The target is the cell division protein SepF from an unclassified member of Candidatus Altiarchaeales, and the binder is a nanobody.

Target sequence (both chains are numbered sequentially): MGVLDIFSGGKPGREEEIDINEFLEGISHVDEDTAKAWVEVMKLERAEDVDSITSKLEANNIVVIDISPMLKNKEGIKKSVMELKKVCLEIDGDIGRVSSHQIIAVPEGMRVRKS
Starting nanobody sequence: EVQLQASGGGFVQPGGSLRLSCAASGYTLSRDDMGWFRQAPGKEREFVSAISRYDPSDTYYADSVKGRFTISRDNSKNTVYLQMNSLRAEDTATYYCAPGLEGWDPYDEDDYLYWGQGTQVTVSS

Structure prediction before any mutation:
């Protein structure tokens, strides 16, 4: 950083579009986080939460779902799981149980199995 | 629309055999663990047998049917079978099949998602 930059009153708006850009294309590839997908950890507290979970699956993410908030409502859990299973089948994903209180839904091309 | 159809029931004398089939339309059974349950009049539905979606040797049986009943699946026909041998009067019931999710408790009917129509098995001399 040159002295001139300091005296010019802070940052010039830097879009130096440089930007000469491919000369500096190494910079253009610097991402903060390049995850291909996320494992989302969510709760099933009410029927409407299926919509939020579905959005994550359609965005190609894995969702781990804590069903403990609904344990006293077994029919509500079954209904929500059937809706999620329908979504998973439509996107060629899968859904399965990983523990007494946790279900996992996976996007296209993935399957759940017990080893 | 998903439809599960259990079939193969009928009248049989004690010691006889029957083979039940569970087939689905609009649903691929090979993607689920599958279970058989039965219900006699005036009694609660009870577990009979279950089979894993990935390992056909991973099977489960109620104590009352072990050694007499064999569950199997043929994924090419989208069908699950229950071979019932050495039938007894106490096996008289309506038999139902149902899908569960991977990792489901095979013995707990509350862990099965959907129930189709049953098929009647009557064992009487």
């Amino acid at each position: 950083m040159g002295v001139l930059d300091i005296f010019s009153g802070g940052k010039p708006g830097r879009e130096e579009e440089i930007d000469i850009n491919e000369f500096l294309e190494g910079i253009s590839h610097v991402d903060e986080d390049t995850a291909k997908a996320w494992v989302e950890v969510m709760k099933l507290e009410r029927a409407e939460d299926v919509d939020s979970i579905t959005s994550k699956l359609e965005a190609n993410n894995i969702v781990v779902i804590d069903i403990s908030p609904m344990l006293k409502n077994k029919e509500g859990i079954k209904k929500s799981v059937m809706e999620l299973k329908k979504v998973c089948l439509e996107i060629d994903g899968d859904i399965g149980r990983v523990s007494s209180h946790q279900i996992i839904a996976v996007p296209e091309g993935m399957r759940v199995r017990k080893s | 629309e998903v439809q599960l159809q259990a079939s193969g029931g009928g009248f049989v004398q004690p010691g006889g055999s029957l083979r039940l089939s569970c087939a689905a339309s609009g649903y691929t059974l090979s993607r689920d663990d599958m279970g058989w349950f039965r219900q006699a009049p005036g009694k609660e539905r009870e577990f009979v047998s279950a089979i894993s979606r990935y390992d056909p040797s991973d099977t489960y049986y109620a104590d009352s049917v072990k050694g007499r009943f064999t569950i199997s699946r043929d994924n090419s026909k989208n069908t699950v079978y229950l071979q019932m041998n050495s039938l007894r009067a106490e096996d008289t019931a309506t038999y139902y099949c149902a899908p569960g999710l991977e990792g489901w408790d095979p013995y707990d009917e509350d862990d099965y998602l959907y129930w189709g129509q049953g098929t009647q098995v009557t064992v009487s001399s």

Everything said here about structure and binding is the expectation of a structure prediction model, not a measurement, and real binding may differ.

## Mutant 1: T28V, Y54D, G103I

The starting nanobody is the first template, and this mutant changes one residue in each CDR. In CDR1, Thr28 has no steady contact with the target. In CDR2, Tyr54 lies against the target's Val112 and Arg113. In CDR3, Gly103 only grazes the target's Arg97.

Binding outlook for T28V, Y54D and G103I together: likely positive, so this mutant becomes the template. Val28 now rests on the target's Leu89, while Asp54 stays beside Arg113 and hydrogen-bonds to the backbone of Lys114. The new Ile103 makes no steady contact, but its neighbor Leu101 gains the target's Ile95, Gly96 and Ile103. An acidic residue plausibly suits the basic 113–114 stretch, though the three mutations cannot be credited separately.

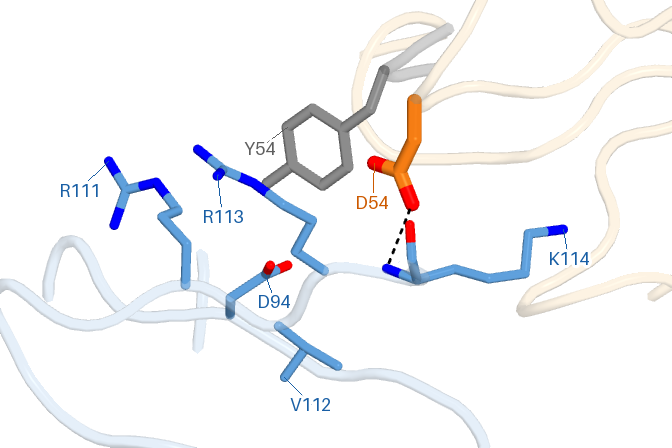
Y54D, with the old side chain in gray, the new one in orange and the target's Asp94, Arg111, Val112, Arg113 and Lys114 in blue. Only one of the repeated predictions is pictured each time, with dashes for its possible hydrogen bonds; some don't hold up in repeat predictions, and the text doesn't count them.

## Mutant 2: D110G

Asp110 sits late in CDR3, where it forms a salt bridge with the target's Lys74. The mutation replaces it with glycine, which has no side chain.

Predicted binding with D110G worsens, and the template is kept. Gly110 merely brushes the target's Lys78, and elsewhere Arg31 of the nanobody loses its salt bridge with the target's Asp94. The likely reason is lost charge pairing, since glycine has nothing to offer a lysine.

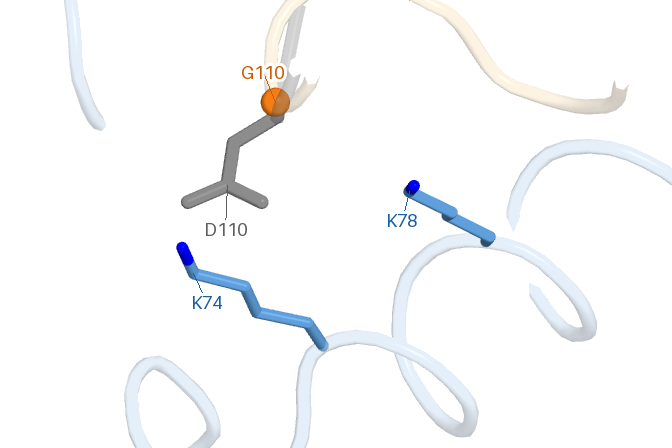
D110G, shown with the target's Lys74 and Lys78.

## Mutant 3: D32S

Asp32 in CDR1 forms a salt bridge with the target's Lys85, a helix residue. Serine is smaller and uncharged, so it cannot keep that bridge.

D32S, binder against the target: modelled as a large improvement on the running best, and carried forward as the new template. Ser32 itself has no steady contact, but the nanobody settles differently on the target. Tyr27 moves from Met82 and Lys85 to Leu89, Arg31 exchanges its salt bridge with Asp94 for one with Asp92, and Arg53 gains a hydrogen bond to the backbone of Ile95. Losing a salt bridge does not by itself explain a gain; the benefit more likely comes from the rearrangement around it.

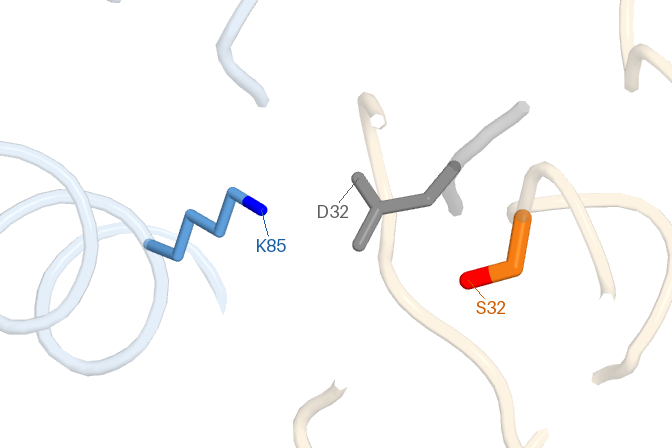
D32S, shown with the target's Lys85.

## Mutant 4: R31N, D54Y, W104F

In the new template, Arg31 of CDR1 bridges to the target's Asp92 and hydrogen-bonds to the backbone of Gly93, although the like-charged Arg111 is close by. Asp54 of CDR2 lies against Lys114. Trp104 of CDR3 is buried among the target's Ile67, Ile77, Val81, Arg97 and Ile103.

With R31N, D54Y and W104F, this binder is expected to grip the target far worse, and the template stands. The nanobody shifts. Asn31 makes a backbone hydrogen bond to Lys85 and touches Leu89, Tyr54 still lies against Lys114, and Phe104 ends up beside Lys74, with a backbone hydrogen bond to Arg97. The loss of Arg31's charge and of Trp104's broad contact may both matter, but this mutant cannot separate them.

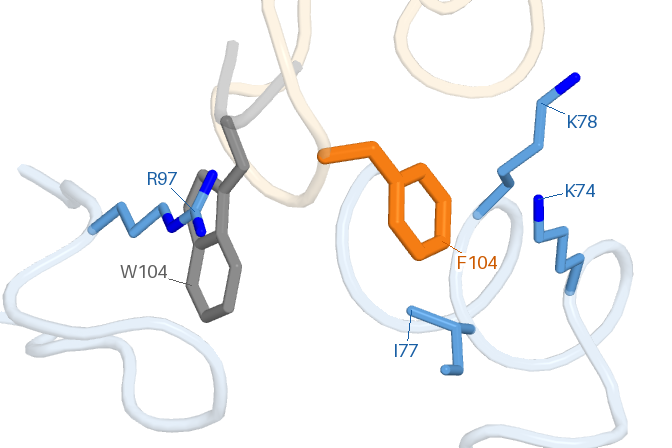
W104F, with the old binder laid onto the new pose and the target's Lys74, Ile77, Lys78 and Arg97 drawn.

## Mutant 5: W104F

Here the Trp104 mutation stands alone. The template's tryptophan contacts the target's Ile67, Ile77, Val81, Arg97 and Ile103, and phenylalanine is also aromatic but smaller.

With W104F in place, the binder is predicted to underperform the running best by a wide margin, so the template is unchanged. Phe104 reaches only Lys78 and Val81. The backbone hydrogen bonds that Gly100 and Glu102 make to Lys85 also disappear, although Arg53 gains one to the backbone of Val112. The smaller ring probably fills too little of this largely greasy site.

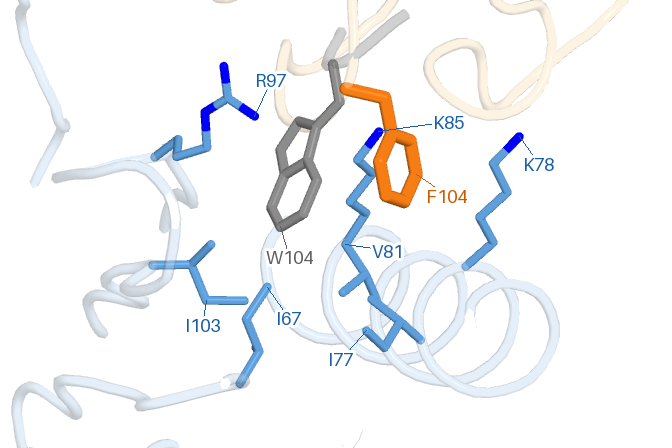
W104F, shown with the target's Ile67, Ile77, Lys78, Val81, Lys85, Arg97 and Ile103.

## Mutant 6: R53H

Arg53 in CDR2 forms a salt bridge with the target's Asp94 and hydrogen-bonds to the backbone of Ile95. Histidine is shorter and mostly uncharged at neutral pH.

Binding outlook for R53H: likely strongly negative, and the template remains as it was. His53 has no steady contact. The nanobody shifts, with Arg31 now touching Leu89 and making a backbone hydrogen bond to Lys85, while Asp54 leaves Lys114. The natural inference is that Asp94 needs a long, firmly positive partner.

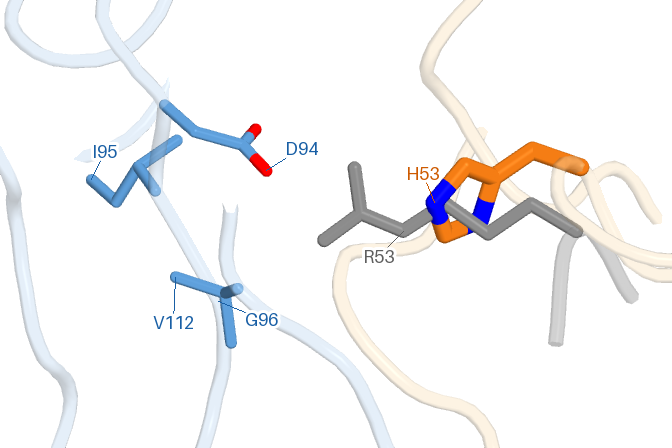
R53H, shown with the target's Asp94, Ile95, Gly96 and Val112.

## Mutant 7: Y114H

Tyr114, at the end of CDR3, lies against the target's Leu89. Histidine keeps an aromatic ring, but a smaller and more polar one.

Predicted binding with Y114H worsens greatly, and the template is retained. His114 finds no steady contact, and the nanobody shifts. Tyr27 trades Leu89 for Lys85, Ser32 hydrogen-bonds to Lys85, and Asp33 forms a salt bridge with Arg97. These polar gains evidently do not compensate, perhaps because Leu89 favors a larger, less polar neighbor.

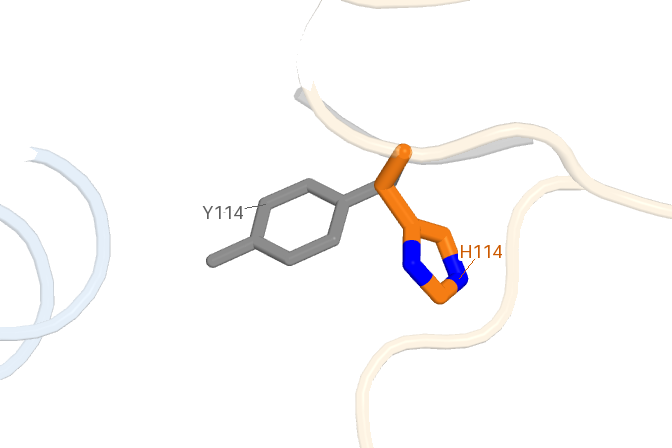
Y114H, with the old binder laid onto the new pose; no target residue is close enough to be drawn.

## Mutant 8: W104Y

The mutation returns to Trp104 and its contacts with the target's Ile67, Ile77, Val81, Arg97 and Ile103. Tyrosine is aromatic too, but smaller than tryptophan and tipped with a hydroxyl.

W104Y, binder against the target: computed to be a steep regression from the running best, which stays the template. Tyr104 keeps Arg97 and loses all four aliphatic partners. As with phenylalanine, an aromatic ring alone seems insufficient; the size of tryptophan appears to count.

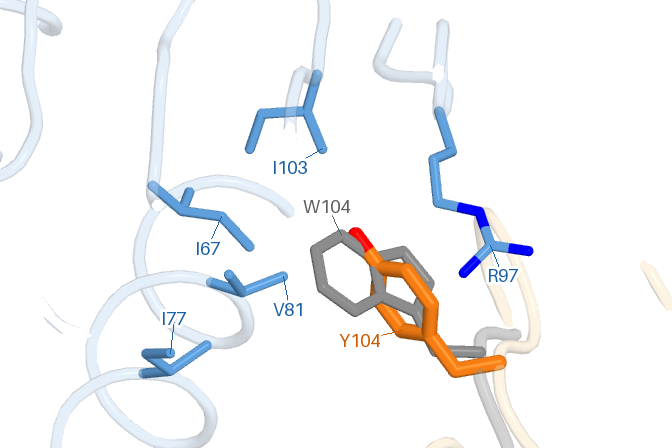
W104Y, shown with the target's Ile67, Ile77, Val81, Arg97 and Ile103.

## Mutant 9: R31N, E102D, L113F

Arg31 holds Asp92 and the backbone of Gly93. Glu102 in CDR3 forms a salt bridge with the target's Lys114, lies against Gly96 and Arg97, and makes a backbone hydrogen bond to Lys85. Leu113, also in CDR3, packs among Met82, Lys85 and Leu89.

With R31N, E102D and L113F, this binder is expected to grip the target much worse, and the template holds its place. Asn31 turns to Lys85 and Leu89. Asp102 bridges to Lys85 instead of Lys114, and Phe113 keeps Met82 and Lys85 but not Leu89. Aspartate's shorter side chain may be one problem, but the three mutations are not separated here.

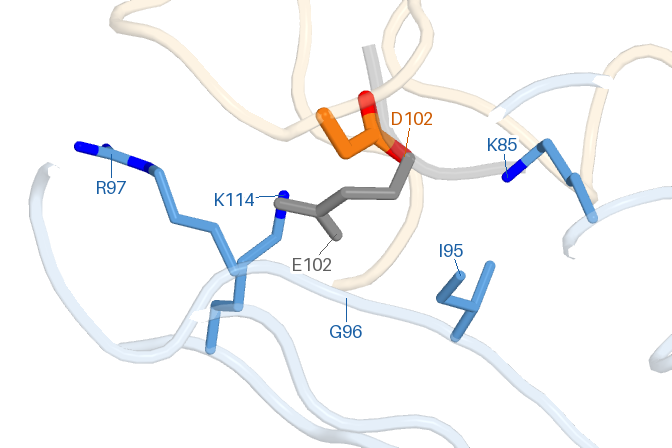
E102D, shown with the target's Lys85, Ile95, Gly96, Arg97 and Lys114.

## Mutant 10: E102L, W104E, D111V

All three residues are in CDR3. Glu102 bridges to the target's Lys114, Trp104 fills the site around Ile67, Ile77, Val81 and Ile103, and Asp111 pairs with Lys85 through both a salt bridge and a backbone hydrogen bond.

With E102L, W104E and D111V in place, the binder is predicted to fall far below the running best, and the template does not change. Leu102 scarcely meets Lys114, while Glu104 and Val111 have no steady contact. The chemistry is reversed at each position, with greasy residues facing lysines and a charge facing aliphatic side chains. How much each mutation contributes is unknown.

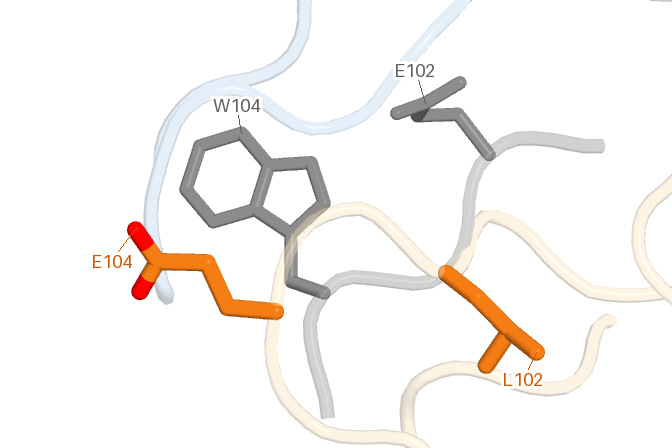
E102L and W104E, with the old binder laid onto the new pose; no target residue is close enough to be drawn.

## Mutant 11: D108N

Asp108 in CDR3 forms a salt bridge with the target's Lys78. Asparagine is nearly the same size but carries no charge.

Binding outlook for D108N: likely strongly negative, leaving the template in place. Asn108 makes only slight contact with Lys78. Because size hardly changes, the missing negative charge is the likeliest reason.

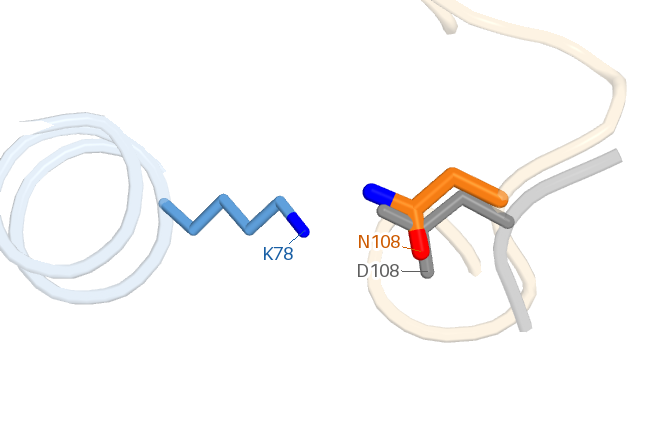
D108N, shown with the target's Lys78.

## Mutant 12: L101I, D110N, D111F

These are again CDR3 residues. Leu101 rests on the target's Lys85, Leu89 and Ile95. Asp110, which no longer reaches Lys74 in this template, just grazes Lys78 and Met82. Asp111 pairs with Lys85.

Predicted binding with L101I, D110N and D111F worsens sharply, and the template is kept. Ile101 slides to Val81, Met82 and Lys85, while Asn110 and Phe111 both lie against Lys78. Glu102 also loses its salt bridge with Lys114. Phenylalanine cannot replace aspartate's charge beside Lys85, which may contribute, but the mutations remain entangled.

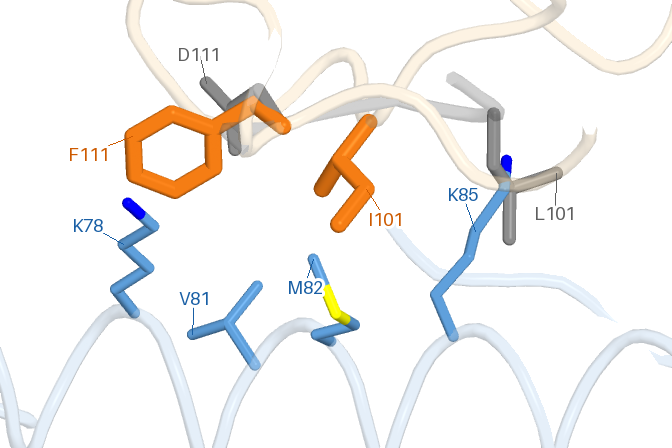
L101I and D111F, with the old binder laid onto the new pose and the target's Lys78, Val81, Met82 and Lys85 drawn.

## Mutant 13: D110Y

Asp110 is now changed alone. In the template it has only marginal contact with the target's Lys78 and Met82, and tyrosine is much larger and uncharged.

D110Y, binder against the target: modelled as no real change from the running best, so the template is not replaced. Tyr110 just skims Met82. With so little contact before or after, the position probably sits at the margin of the interface.

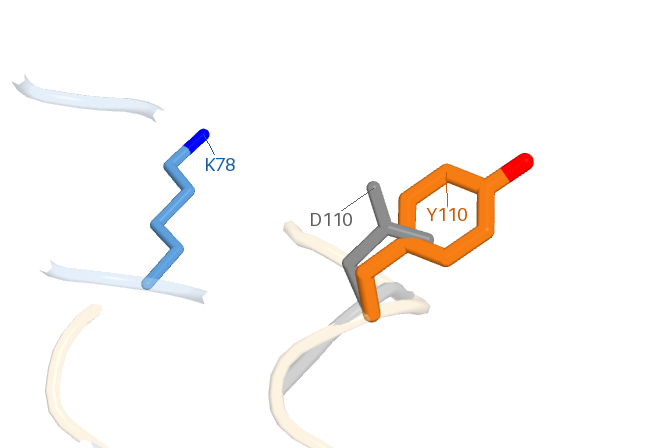
D110Y, shown with the target's Lys78.

## Mutant 14: Y27F, D54E, L113Q

Tyr27 in CDR1 lies against the target's Leu89. Asp54 in CDR2 sits beside Lys114, and Leu113 in CDR3 packs among Met82, Lys85 and Leu89.

With Y27F, D54E and L113Q, this binder is expected to grip the target far worse, and the template survives. The model places this mutant too uncertainly for any new contacts to be read. Polar glutamine in a greasy site is a plausible weakness, but the contacts cannot confirm it.

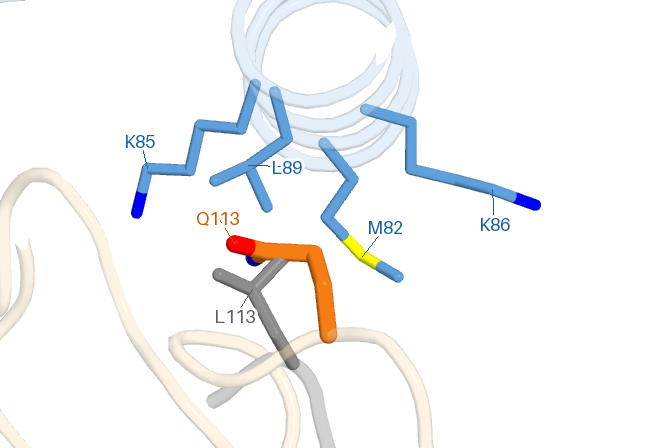
L113Q, shown with the target's Met82, Lys85, Lys86 and Leu89.

## Mutant 15: D111W

Asp111 forms a salt bridge and a backbone hydrogen bond with the target's Lys85. Tryptophan offers a large aromatic surface in place of the charge.

With D111W in place, the binder is predicted to trail the running best by a long way, and the template stays. Trp111 lands on Lys74 and Ile77, and the nanobody shifts. Arg31 loses Asp92, and Gly100 loses its backbone hydrogen bond to Lys85. The new surface contact apparently does not repay the lost charge pair.

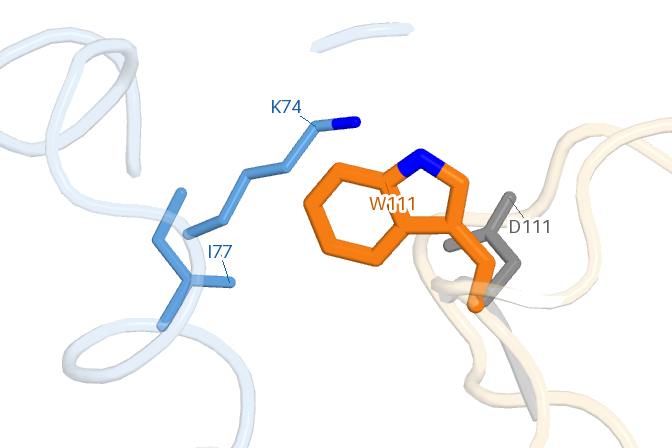
D111W, with the old binder laid onto the new pose and the target's Lys74 and Ile77 drawn.

## Mutant 16: Y114S

Tyr114 lies against the target's Leu89. Serine is small and polar, with no ring.

Binding outlook for Y114S: likely strongly negative, and the template is unaltered. Ser114 has no steady contact. Like histidine, it probably gives Leu89 too little nonpolar surface.

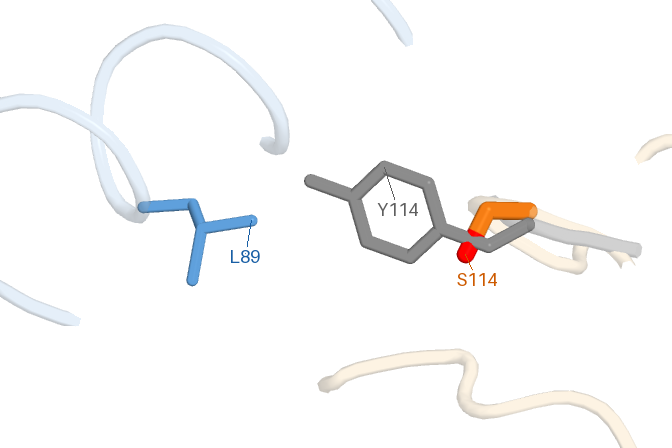
Y114S, shown with the target's Leu89.

## Mutant 17: Y27Q, E102L, W104Y

Tyr27 touches the target's Leu89, Glu102 bridges to Lys114, and Trp104 fills the site lined by Ile67, Ile77, Val81, Arg97 and Ile103.

Predicted binding with Y27Q, E102L and W104Y worsens severely, and the template is retained. Gln27 only grazes Leu89. Leu102 keeps Gly96 and Arg97 without the salt bridge, and Tyr104 contacts Arg97 and the target's Ser99 and Ser100. W104Y is already harmful alone in the predictions, so the other two mutations cannot be judged.

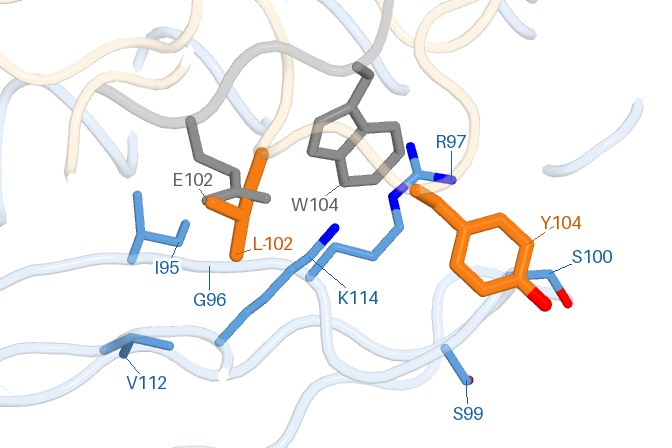
E102L and W104Y, shown with the target's Ile95, Gly96, Arg97, Ser99, Ser100, Val112 and Lys114.

## Mutant 18: R31G

Arg31 bridges to the target's Asp92 and hydrogen-bonds to the backbone of Gly93, with Arg111 as an unfavorable neighbor. Glycine removes the attraction and the repulsion together.

R31G, binder against the target: computed to be a regression from the running best, which remains the template. Gly31 makes no steady contact. The pairing with Asp92 seems to be worth more than relief from Arg111.

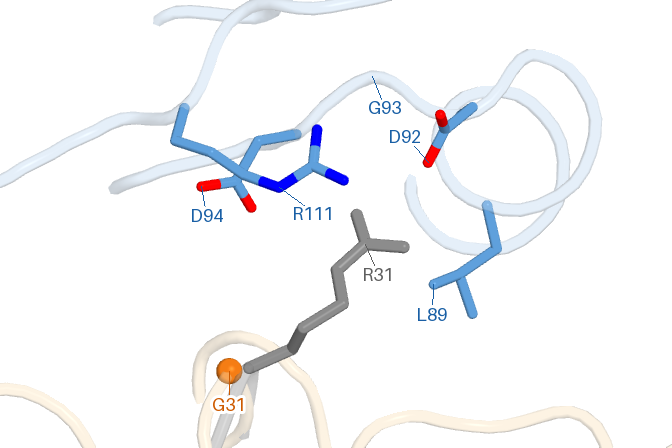
R31G, shown with the target's Leu89, Asp92, Gly93, Asp94 and Arg111.

## Mutant 19: L113I

Leu113 packs among the target's Met82, Lys85 and Leu89. Isoleucine has the same size and greasiness but a different branching.

With L113I, this binder is expected to grip the target about the same, and the template is not replaced. Ile113 keeps all three contacts, which fits a site that accepts either aliphatic shape.

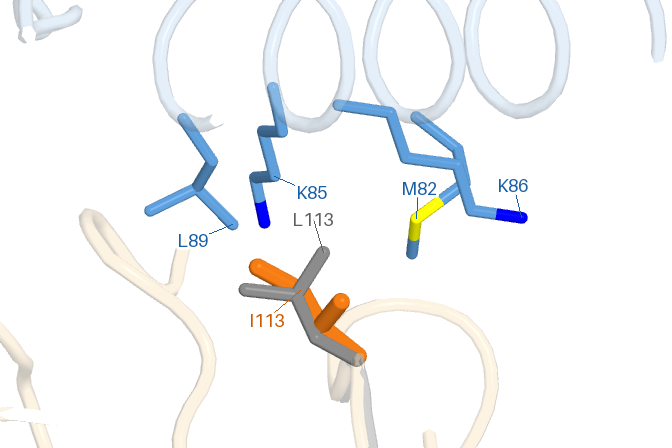
L113I, shown with the target's Met82, Lys85, Lys86 and Leu89.

## The resulting nanobody

The best design overall is the template set by D32S, which also carries T28V, Y54D and G103I. It is predicted to bind far better than the starting nanobody.

Final nanobody sequence: EVQLQASGGGFVQPGGSLRLSCAASGYVLSRSDMGWFRQAPGKEREFVSAISRDDPSDTYYADSVKGRFTISRDNSKNTVYLQMNSLRAEDTATYYCAPGLEIWDPYDEDDYLYWGQGTQVTVSS

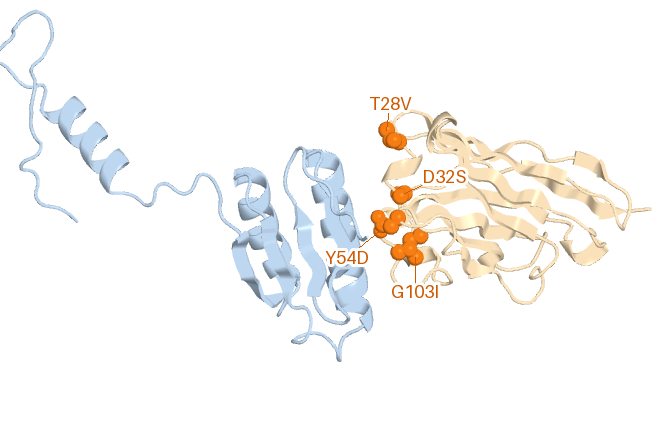
The whole final complex, with the target in pale blue, the binder in pale orange and the side chains that differ from the start as orange spheres.

## What this target wants from a binder

The predictions favor a large aromatic anchor, ringed by charges that match the target's own. Trp104 is the anchor, set among Ile67, Ile77, Val81 and Ile103; phenylalanine and tyrosine each fail there alone. Around Leu89, the predictions favor Tyr114 over histidine or serine, and an aliphatic residue at 113, where leucine and isoleucine serve equally.

The target's lysines call for acids in particular places: Asp108 for Lys78 and Asp111 for Lys85. Its acidic turn calls for arginines, with Arg53 on Asp94 and Arg31 on Asp92. Losing Arg31 to glycine costs less in the predictions than losing Arg53 to histidine.

Not every acid helps, however. Replacing Asp32 with serine brings a large predicted gain despite breaking a salt bridge with Lys85. Position 110 depends on its setting: glycine is harmful while Asp110 holds Lys74, but tyrosine is neutral once that contact is gone.

Tyr27, Asp54, Leu101 and Glu102 all touch the target in the final model, but they change only in company, so their separate worth remains open. What the predictions advise against is shrinking the tryptophan, neutralizing the paired charges at 31, 53, 108 and 111, or trading Tyr114 for something smaller and more polar.